# Designing an antibody Fv against a bacterial virulence factor domain

This site asks a binder to handle charge and grease at once. The target, a bacterial virulence factor domain-containing protein, presents strands rich in arginine and lysine beside helices that mix acidic residues with exposed nonpolar ones. An antibody must cover those nonpolar patches without stranding the charges around them.

Target: MPQLITIYWRDIPSQVIAKHGRKSAKVRLSARFQEAIDKAAMRAGRQGSDEYLEDWRRAYEDCGPDLEEKANTRAQALETQFSDDELKRYVKAKGLTPEANPNNTLIKSIQKK

Starting Fv: VH: EVQLQQSGPELVKPGASVKVSCKASGYTFTRYVSYWVKQSHGKSLEWIGYIIPVFGSPSYNQKFKGKATLTVDKSSSTAFMHLNSLTSEDSAVYYCARMDPEMGLAADYWGQGTSVTVSS VL: DIVLTQSPASLAVSLGQRATISCKASQSLSDSSYPDVNWYQQKPGQPPKLLIYADDILNSAIPARFSGSGSGTDFTLNIHPVQEEDAATYYCQQSSRRSYTFGGGTKLEIK

Here is the predicted structure of the unmutated complex.
Amino acid sequence: MPQLITIYWRDIPSQVIAKHGRKSAKVRLSARFQEAIDKAAMRAGRQGSDEYLEDWRRAYEDCGPDLEEKANTRAQALETQFSDDELKRYVKAKGLTPEANPNNTLIKSIQKK
Amino acid sequence: EVQLQQSGPELVKPGASVKVSCKASGYTFTRYVSYWVKQSHGKSLEWIGYIIPVFGSPSYNQKFKGKATLTVDKSSSTAFMHLNSLTSEDSAVYYCARMDPEMGLAADYWGQGTSVTVSS
Amino acid sequence: DIVLTQSPASLAVSLGQRATISCKASQSLSDSSYPDVNWYQQKPGQPPKLLIYADDILNSAIPARFSGSGSGTDFTLNIHPVQEEDAATYYCQQSSRRSYTFGGGTKLEIK
Repeated sequence: MPQLITIYWRDIPSQVIAKHGRKSAKVRLSARFQEAIDKAAMRAGRQGSDEYLEDWRRAYEDCGPDLEEKANTRAQALETQFSDDELKRYVKAKGLTPEANPNNTLIKSIQKK
Repeated sequence: EVQLQQSGPELVKPGASVKVSCKASGYTFTRYVSYWVKQSHGKSLEWIGYIIPVFGSPSYNQKFKGKATLTVDKSSSTAFMHLNSLTSEDSAVYYCARMDPEMGLAADYWGQGTSVTVSS
Repeated sequence: DIVLTQSPASLAVSLGQRATISCKASQSLSDSSYPDVNWYQQKPGQPPKLLIYADDILNSAIPARFSGSGSGTDFTLNIHPVQEEDAATYYCQQSSRRSYTFGGGTKLEIK
């Protein structure tokens, strides 16, 4: 089964790999993503060597058979999804997905216990 | 072309120190991790430690704490390994390598190796 | 530390046949967020050369006759068809957990 792999530091993406058996297509995102990862790691206090490396992860999903098309399409979607402003939001959130709608109601409900 | 050029062979006496250099070219030095490996004659590879150049933060195999010190100079794209208090058991070939966090911490390019010989 | 046990320690394989090299971890790597086994080839007087990373992803410019597989504790490097230039020592390495240990190596001879 062909697989699409997205490489993240915490929730900031850096590379897309589409693979099937021994074949793969690999697309590295633009340099601004790595710059955001570096800033997020510093902000999170995770710039220590072990801590930084522990936060790298892979996300796997099945994909269709055209590996180059799938990798390029996913990479372009990520480039569009993560505007410079969105990357700043991720950096402020220490590399984690920011709350798209900070739900004070949910947070207050949890805190009232 | 990605290259890691290590300093030349060292012949030293017991108790001495040695500093091995590893100059990187053909890639963005701060994007990768500098990785150091020991290979004793006819034996497998041992991880010594790594250092993340963008942060200057090293991590060591416990076996090599106190023996090895890893540093980088970002302006010259060079990694360094200092070995102190050398004994005959430190005689080995030492490699620097580039380790890519995106490739599962795989070392995809290696220096040519530096032979360190400790003899009395 | 995770110990990687390679088997066999050496093997001789006829040209064009299949070579199978095993790497067994002392504990499962599957519950790591980063279950990576890498494979290296080393010829005498040369540094190691990365063949396979992340268990089964072929490194750039490595021939498709090399393949990796496995999960949990059991990992395998296959070479098919074996060619004369494949005579070398092969090392597995885990990079999932601290110490990032190497296997003891498997020497492949062509005969």

Numbering runs sequentially along each chain. Nothing here is measured in a lab: the structures are modelled, and each effect is judged from the computed interface. Every candidate is built on, and compared with, the best so far, called the working design.

1. Q: What do heavy-chain I52→W and light-chain D36→Q do? A: Predicted affinity is essentially unchanged, so the starting Fv remains the working design. W52 still rests against target Y52 and makes a backbone hydrogen bond to target S49, while heavy-chain P58 and S59 lose theirs. Q36 trades a salt bridge with target R58 for a hydrogen bond. The gains and losses may cancel.

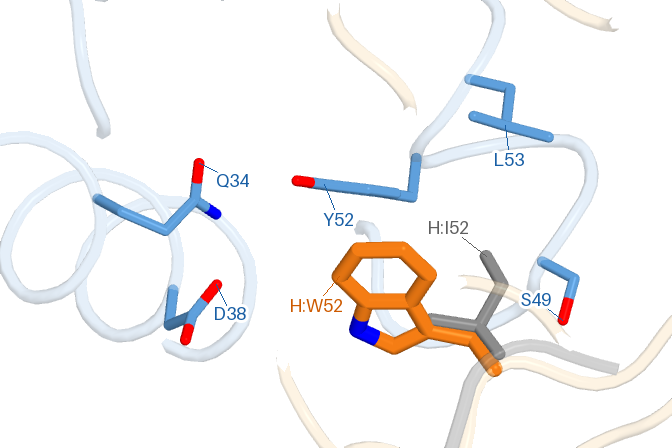
Heavy-chain I52→W near target S49, Y52 and L53, with the old side chain gray, the new one orange and target residues blue. Dashes in these pictures mark polar contacts in a single prediction; the text goes by what most predictions agree on, which may be fewer bonds.

2. Q: How about heavy-chain F55→H, M99→L and G104→D? A: Predicted affinity decreases sharply, and no reliable complex emerges. F55 had nestled among target A41, M42, Q47 and Y52, a largely nonpolar patch that may suit polar histidine less well. M99 only grazed target L53 and G104 had no stable contact, but neither mutation can be cleared.

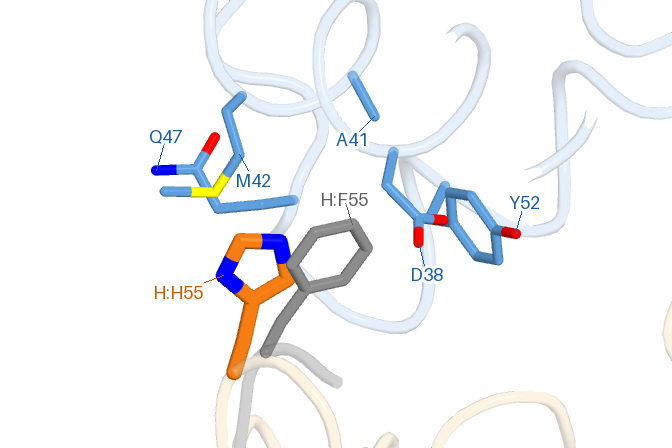
Heavy-chain F55→H, overlaid on the working design's pose, with target A41, M42, Q47 and Y52.

3. Q: What follows from heavy-chain F55→R and S59→V with light-chain L58→R? A: There is a large decrease in predicted affinity, with no dependable pose. R55 brings charge to the nonpolar patch, and V59 lacks the hydroxyl that bonded to target D50. Light-chain L58 had a backbone bond to target K26, a lysine that might repel arginine. Any of the three could contribute.

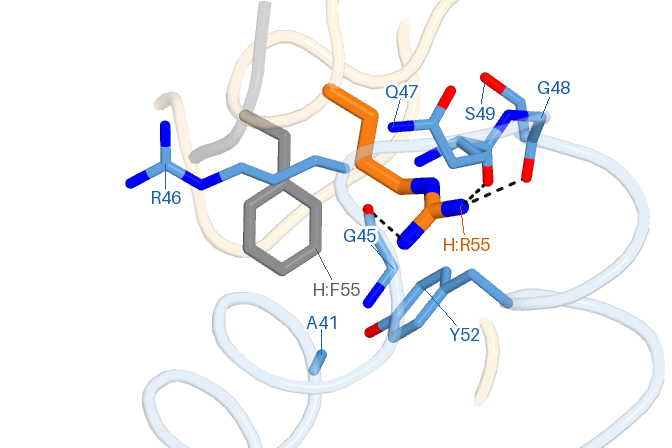
Heavy-chain F55→R with target A41, Q47, S49 and Y52.

4. Q: And heavy-chain F55→S with light-chain S60→R? A: Predicted affinity decreases steeply, and the model cannot place the Fv with confidence. Serine offers little of the surface that F55 buried. Light-chain S60 only brushed target K26, though arginine there would bring like charges together.

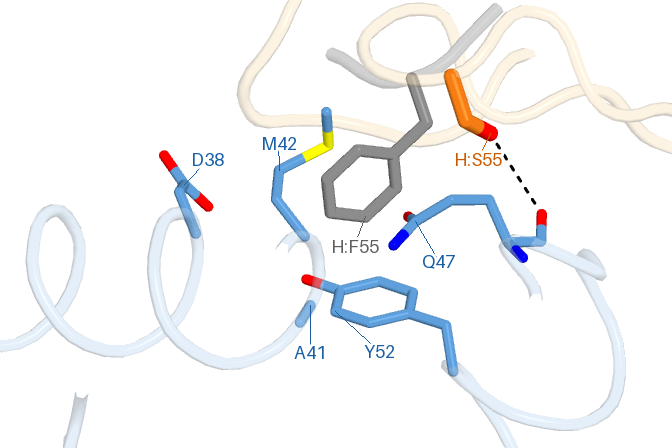
Heavy-chain F55→S with target A41, M42, Q47 and Y52.

5. Q: What does light-chain I57→M do alone? A: Predicted affinity increases, making this the working design. Both side chains lie against target K19, and flexible methionine may fit the lysine's hydrocarbon stem better. Elsewhere, heavy-chain F55 gains contact with target D38, while light-chain D36 loses its salt bridge to target R58. These contacts give no clear reason for the gain.

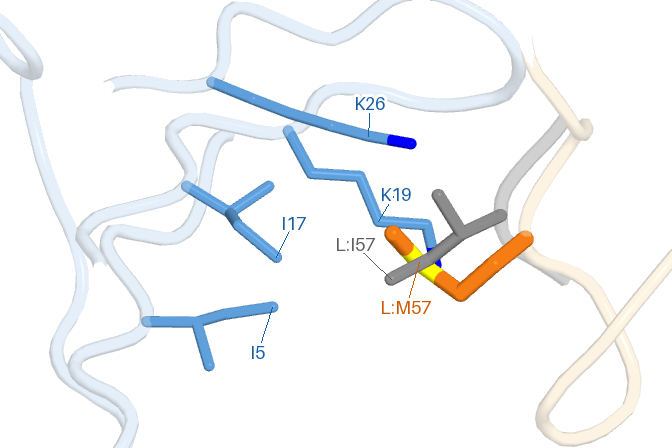
Light-chain I57→M with target I17, K19 and K26.

6. Q: What comes of heavy-chain E102→K with light-chain S33→G and P35→D? A: Predicted affinity increases, and all three carry forward. K102 stays against target I7, Q15 and W56 but gives up glutamate's hydrogen bond to target S14 and salt bridge to target R28. Neither light-chain position holds a steady contact before or after. Their neighbors gain, however: Y34 bonds to the backbone of target R58 and reaches target Y60, and D36 recovers its salt bridge. The loop may have settled differently.

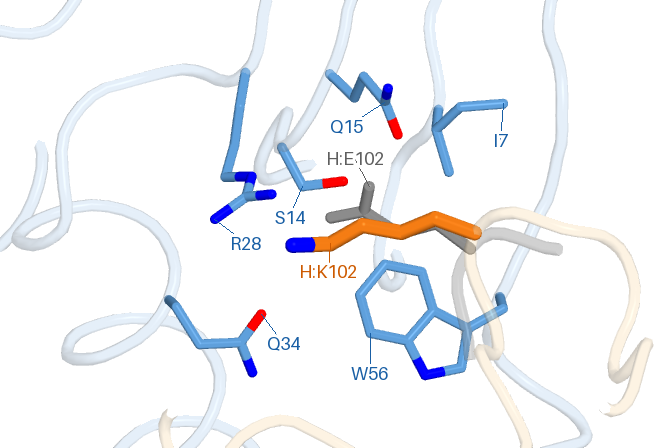
Heavy-chain E102→K with target I7, S14, Q15, R28 and W56.

7. Q: How do heavy-chain K102→Q and light-chain Y34→W fare? A: Predicted affinity decreases. Q102 forms hydrogen bonds with target S14, Q15 and R28. W34 still leans on target R58, but loses tyrosine's bond to that residue's backbone and its contacts with target R57 and Y60. The new bonds may not repay those losses, though the two effects cannot be separated.

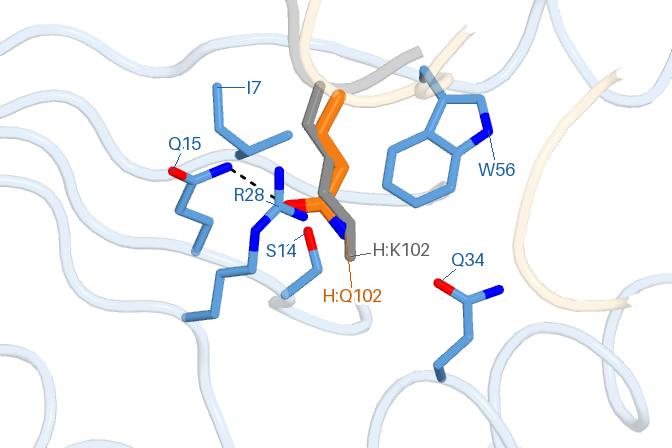
Heavy-chain K102→Q with target S14, Q15, R28 and W56.

8. Q: What about light-chain Y34→L and R98→K? A: This pair decreases predicted affinity. K98 preserves the salt bridge with target D50, whereas L34 hardly reaches target R58 and drops tyrosine's other contacts. That makes the missing tyrosine the likelier cause, without proving it.

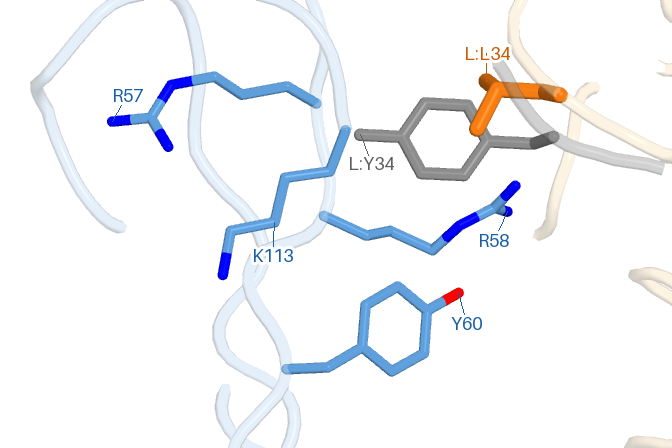
Light-chain Y34→L with target R57, R58 and Y60.

9. Q: What happens with heavy-chain V33→M and S57→L plus light-chain D36→L? A: Predicted affinity decreases greatly, leaving no trustworthy pose. S57 had bonded to the backbone of target Q47 and S49, and D36 had paired with target R58. A leucine side chain can do neither job. M33 also adds length where valine just skimmed target L53, so the blame is uncertain.

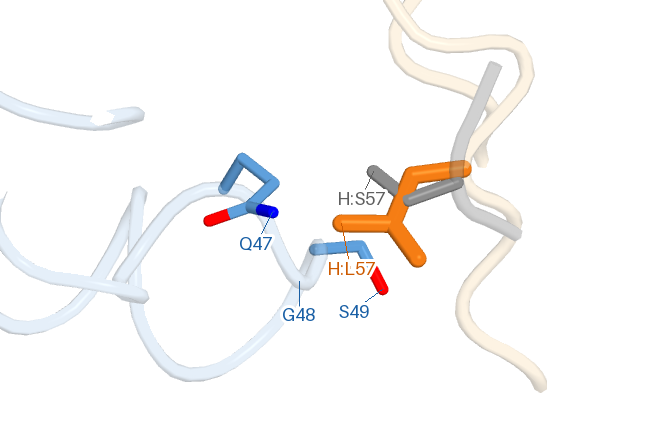
Heavy-chain S57→L, overlaid on the working design's pose, with target Q47, G48 and S49.

10. Q: What if heavy-chain K102→E restores the original glutamate? A: Predicted affinity decreases. E102 regains its bond to target S14 and salt bridge to target R28, but loses contact with target W56. Heavy-chain R31 also moves close to the like-charged target R28, which may offset the bridge. This single mutation shows that lysine is favored here, although charge pairing alone suggests the opposite.

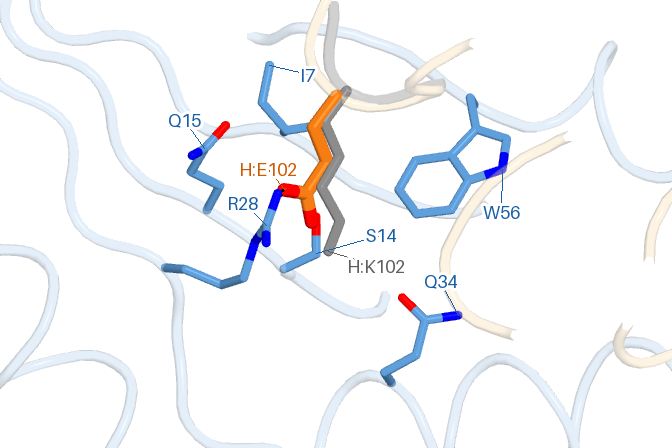
Heavy-chain K102→E with target S14, R28 and W56.

11. Q: Where do heavy-chain R31→L and S59→Q lead? A: They bring a large decrease in predicted affinity. L31 still meets target Q34 but loses the salt bridge that arginine makes with target D38 in the working design. Q59 touches target S49 and D50 without serine's hydrogen bonds to them. Heavy-chain I52, F55 and S57 each shed a contact too, suggesting that the longer glutamine unsettles their loop.

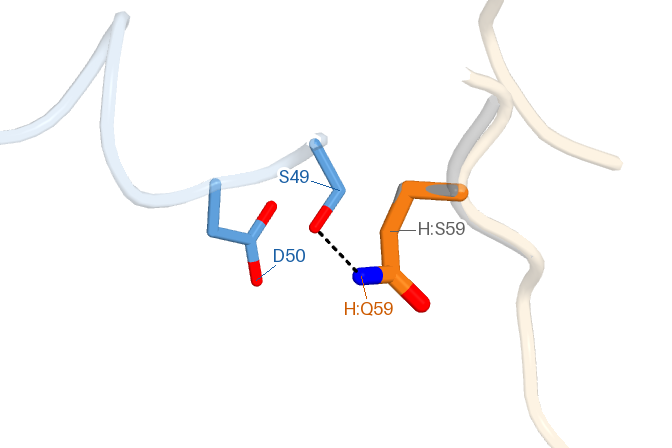
Heavy-chain S59→Q with target S49 and D50.

12. Q: What does heavy-chain V33→Y do by itself? A: Predicted affinity decreases sharply, and the pose becomes uncertain. Valine makes only glancing contact with target L53, so there is little direct interaction to lose. More probably, the ring crowds the target helix or the antibody's own loops.

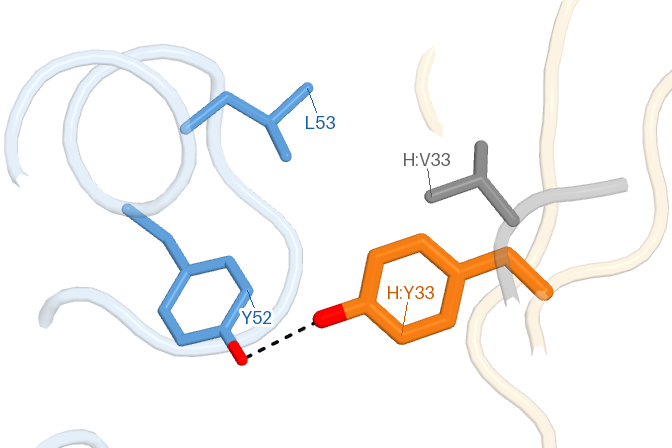
Heavy-chain V33→Y with target Y52 and L53.

13. Q: How do heavy-chain R31→N and G56→E compare? A: Predicted affinity increases, and both join the working design. N31 gives up the salt bridge to target D38 and scarcely touches target Q34, while position 56 has no lasting contact either way. Heavy-chain V54 now meets target D38, and heavy-chain S59 loses its backbone bond to target S49. The contacts leave the gain unexplained, but R31 is evidently dispensable.

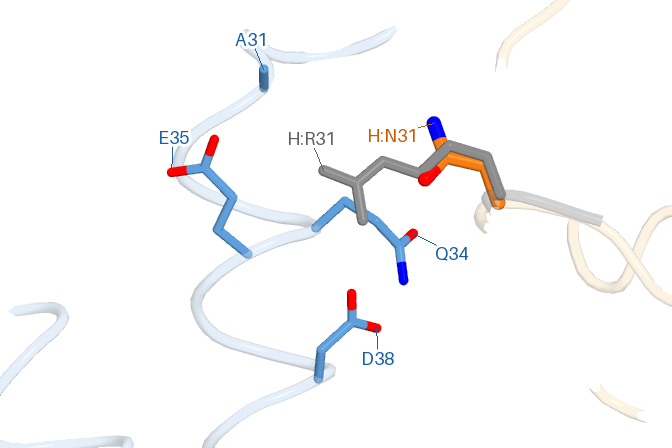
Heavy-chain R31→N with target Q34, E35 and D38.

14. Q: What about heavy-chain I52→V and G104→A with light-chain S99→P? A: An increase in predicted affinity makes this the working design. V52 keeps target S49 and Y52 but lets go of target L53. A104, like the glycine, only grazes target R58, and position 99 still has no steady contact. Light-chain R98 gains a salt bridge to target E54. Alanine and proline may stiffen their loops, but no single mutation can be credited.

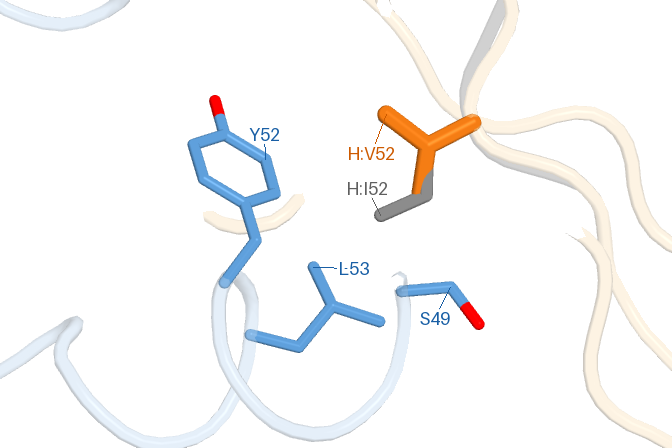
Heavy-chain I52→V with target S49, Y52 and L53.

15. Q: What results from heavy-chain Y32→D, V54→N and S57→Y? A: Predicted affinity decreases. D32 loses tyrosine's faint contact with target R28, and N54 largely withdraws from target D38. Y57 keeps backbone bonds with target S49 but loses serine's bond to target Q47. Heavy-chain F55 also leaves target D38, so a looser fit around this loop is a plausible cause.

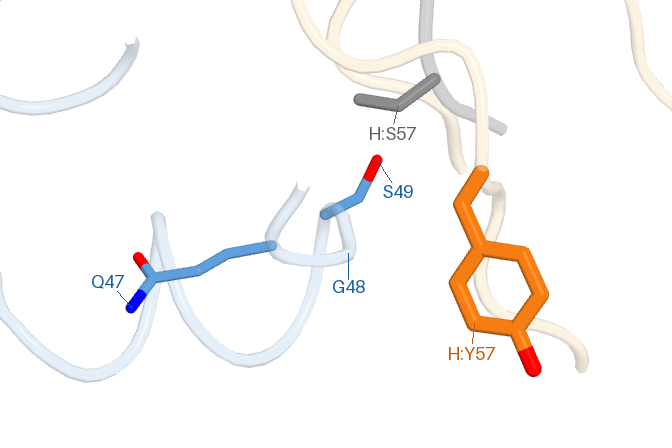
Heavy-chain S57→Y with target Q47, G48 and S49.

16. Q: And heavy-chain Y50→V with light-chain D56→F and R98→N? A: Together they decrease predicted affinity. V50 loses the hydrogen bond to target D50 and most of the packing against target S49 and L53. F56 lies against target K19 without pairing with its charge, and N98 forfeits salt bridges to target D50 and E54. Each mutation removes a polar partner, so all may share the cost.

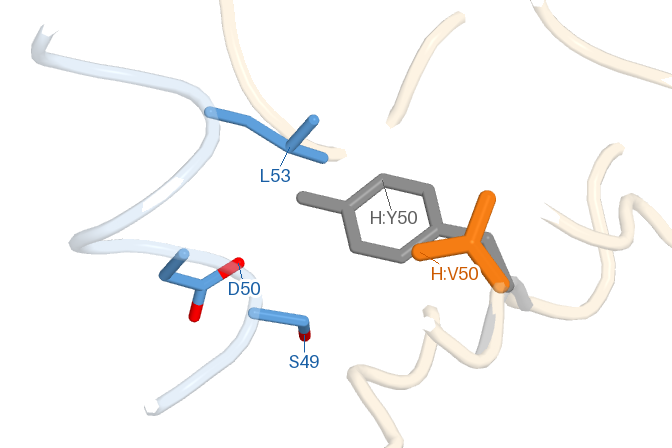
Heavy-chain Y50→V with target S49, D50 and L53.

17. Q: What does heavy-chain F55→V do alone? A: Predicted affinity decreases. Phenylalanine spans target D38, A41, M42, Q47 and Y52, whereas valine reaches only target S49. Heavy-chain S57 also loses its bonds to the target backbone. Nonpolar character seems insufficient here: the ring probably both fills the patch and positions its loop.

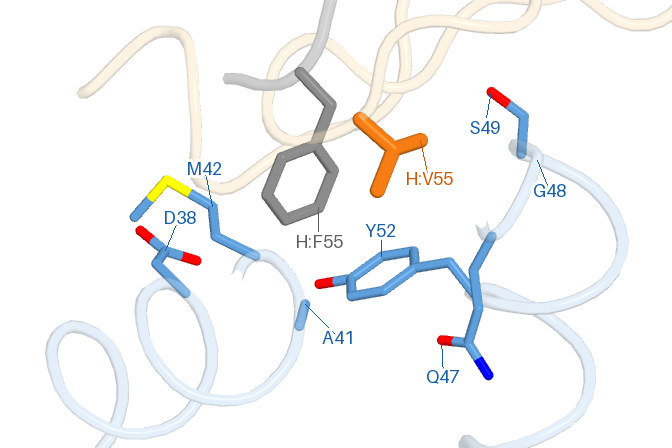
Heavy-chain F55→V with target A41, M42, Q47, S49 and Y52.

The best design is candidate 14, with a confidently modelled interface and a large increase in predicted affinity over the start. It carries heavy-chain R31→N, I52→V, G56→E, E102→K and G104→A, plus light-chain S33→G, P35→D, I57→M and S99→P.

Final Fv: VH: EVQLQQSGPELVKPGASVKVSCKASGYTFTNYVSYWVKQSHGKSLEWIGYIVPVFESPSYNQKFKGKATLTVDKSSSTAFMHLNSLTSEDSAVYYCARMDPKMALAADYWGQGTSVTVSS VL: DIVLTQSPASLAVSLGQRATISCKASQSLSDSGYDDVNWYQQKPGQPPKLLIYADDMLNSAIPARFSGSGSGTDFTLNIHPVQEEDAATYYCQQSSRRPYTFGGGTKLEIK

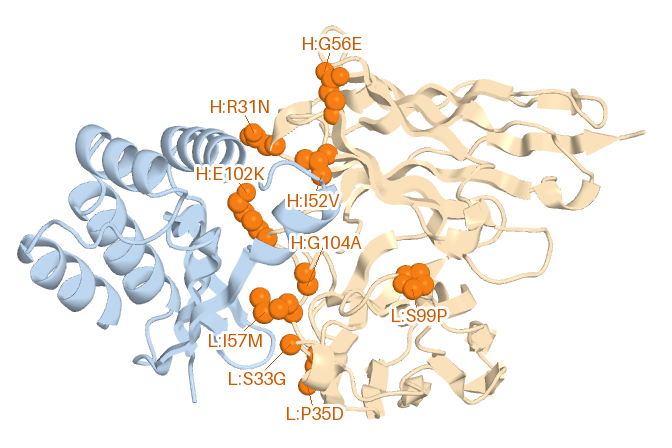
The final complex, with the target pale blue, the binder pale orange and side chains that differ from the start as orange spheres.

So what does this target want? On its helical side, the predictions favor phenylalanine at heavy-chain 55, covering target A41, M42 and Y52. Around it they favor hydrogen-bonding side chains: small serines at heavy-chain 57 and 59 and tyrosine at heavy-chain 50, serving target Q47, S49 and D50. Heavy-chain P101 and L105 cover target L53.

On the strands, the predictions favor lysine over glutamate at heavy-chain 102, against target I7, Q15 and W56, methionine at light-chain 57 beside target K19, and tyrosine at light-chain 34 on target R58. The best design also pairs heavy-chain D100 with target R28, light-chain D36 with target R58, light-chain D56 with target K19, and light-chain R98 with target D50 and E54. Many of these preferences rest on grouped mutations or modelled contacts alone.

The predictions argue against adding bulk at heavy-chain 33, giving up the ring at heavy-chain 55, or stripping the polar partners from target D50. They also caution against assuming that an extra salt bridge always helps.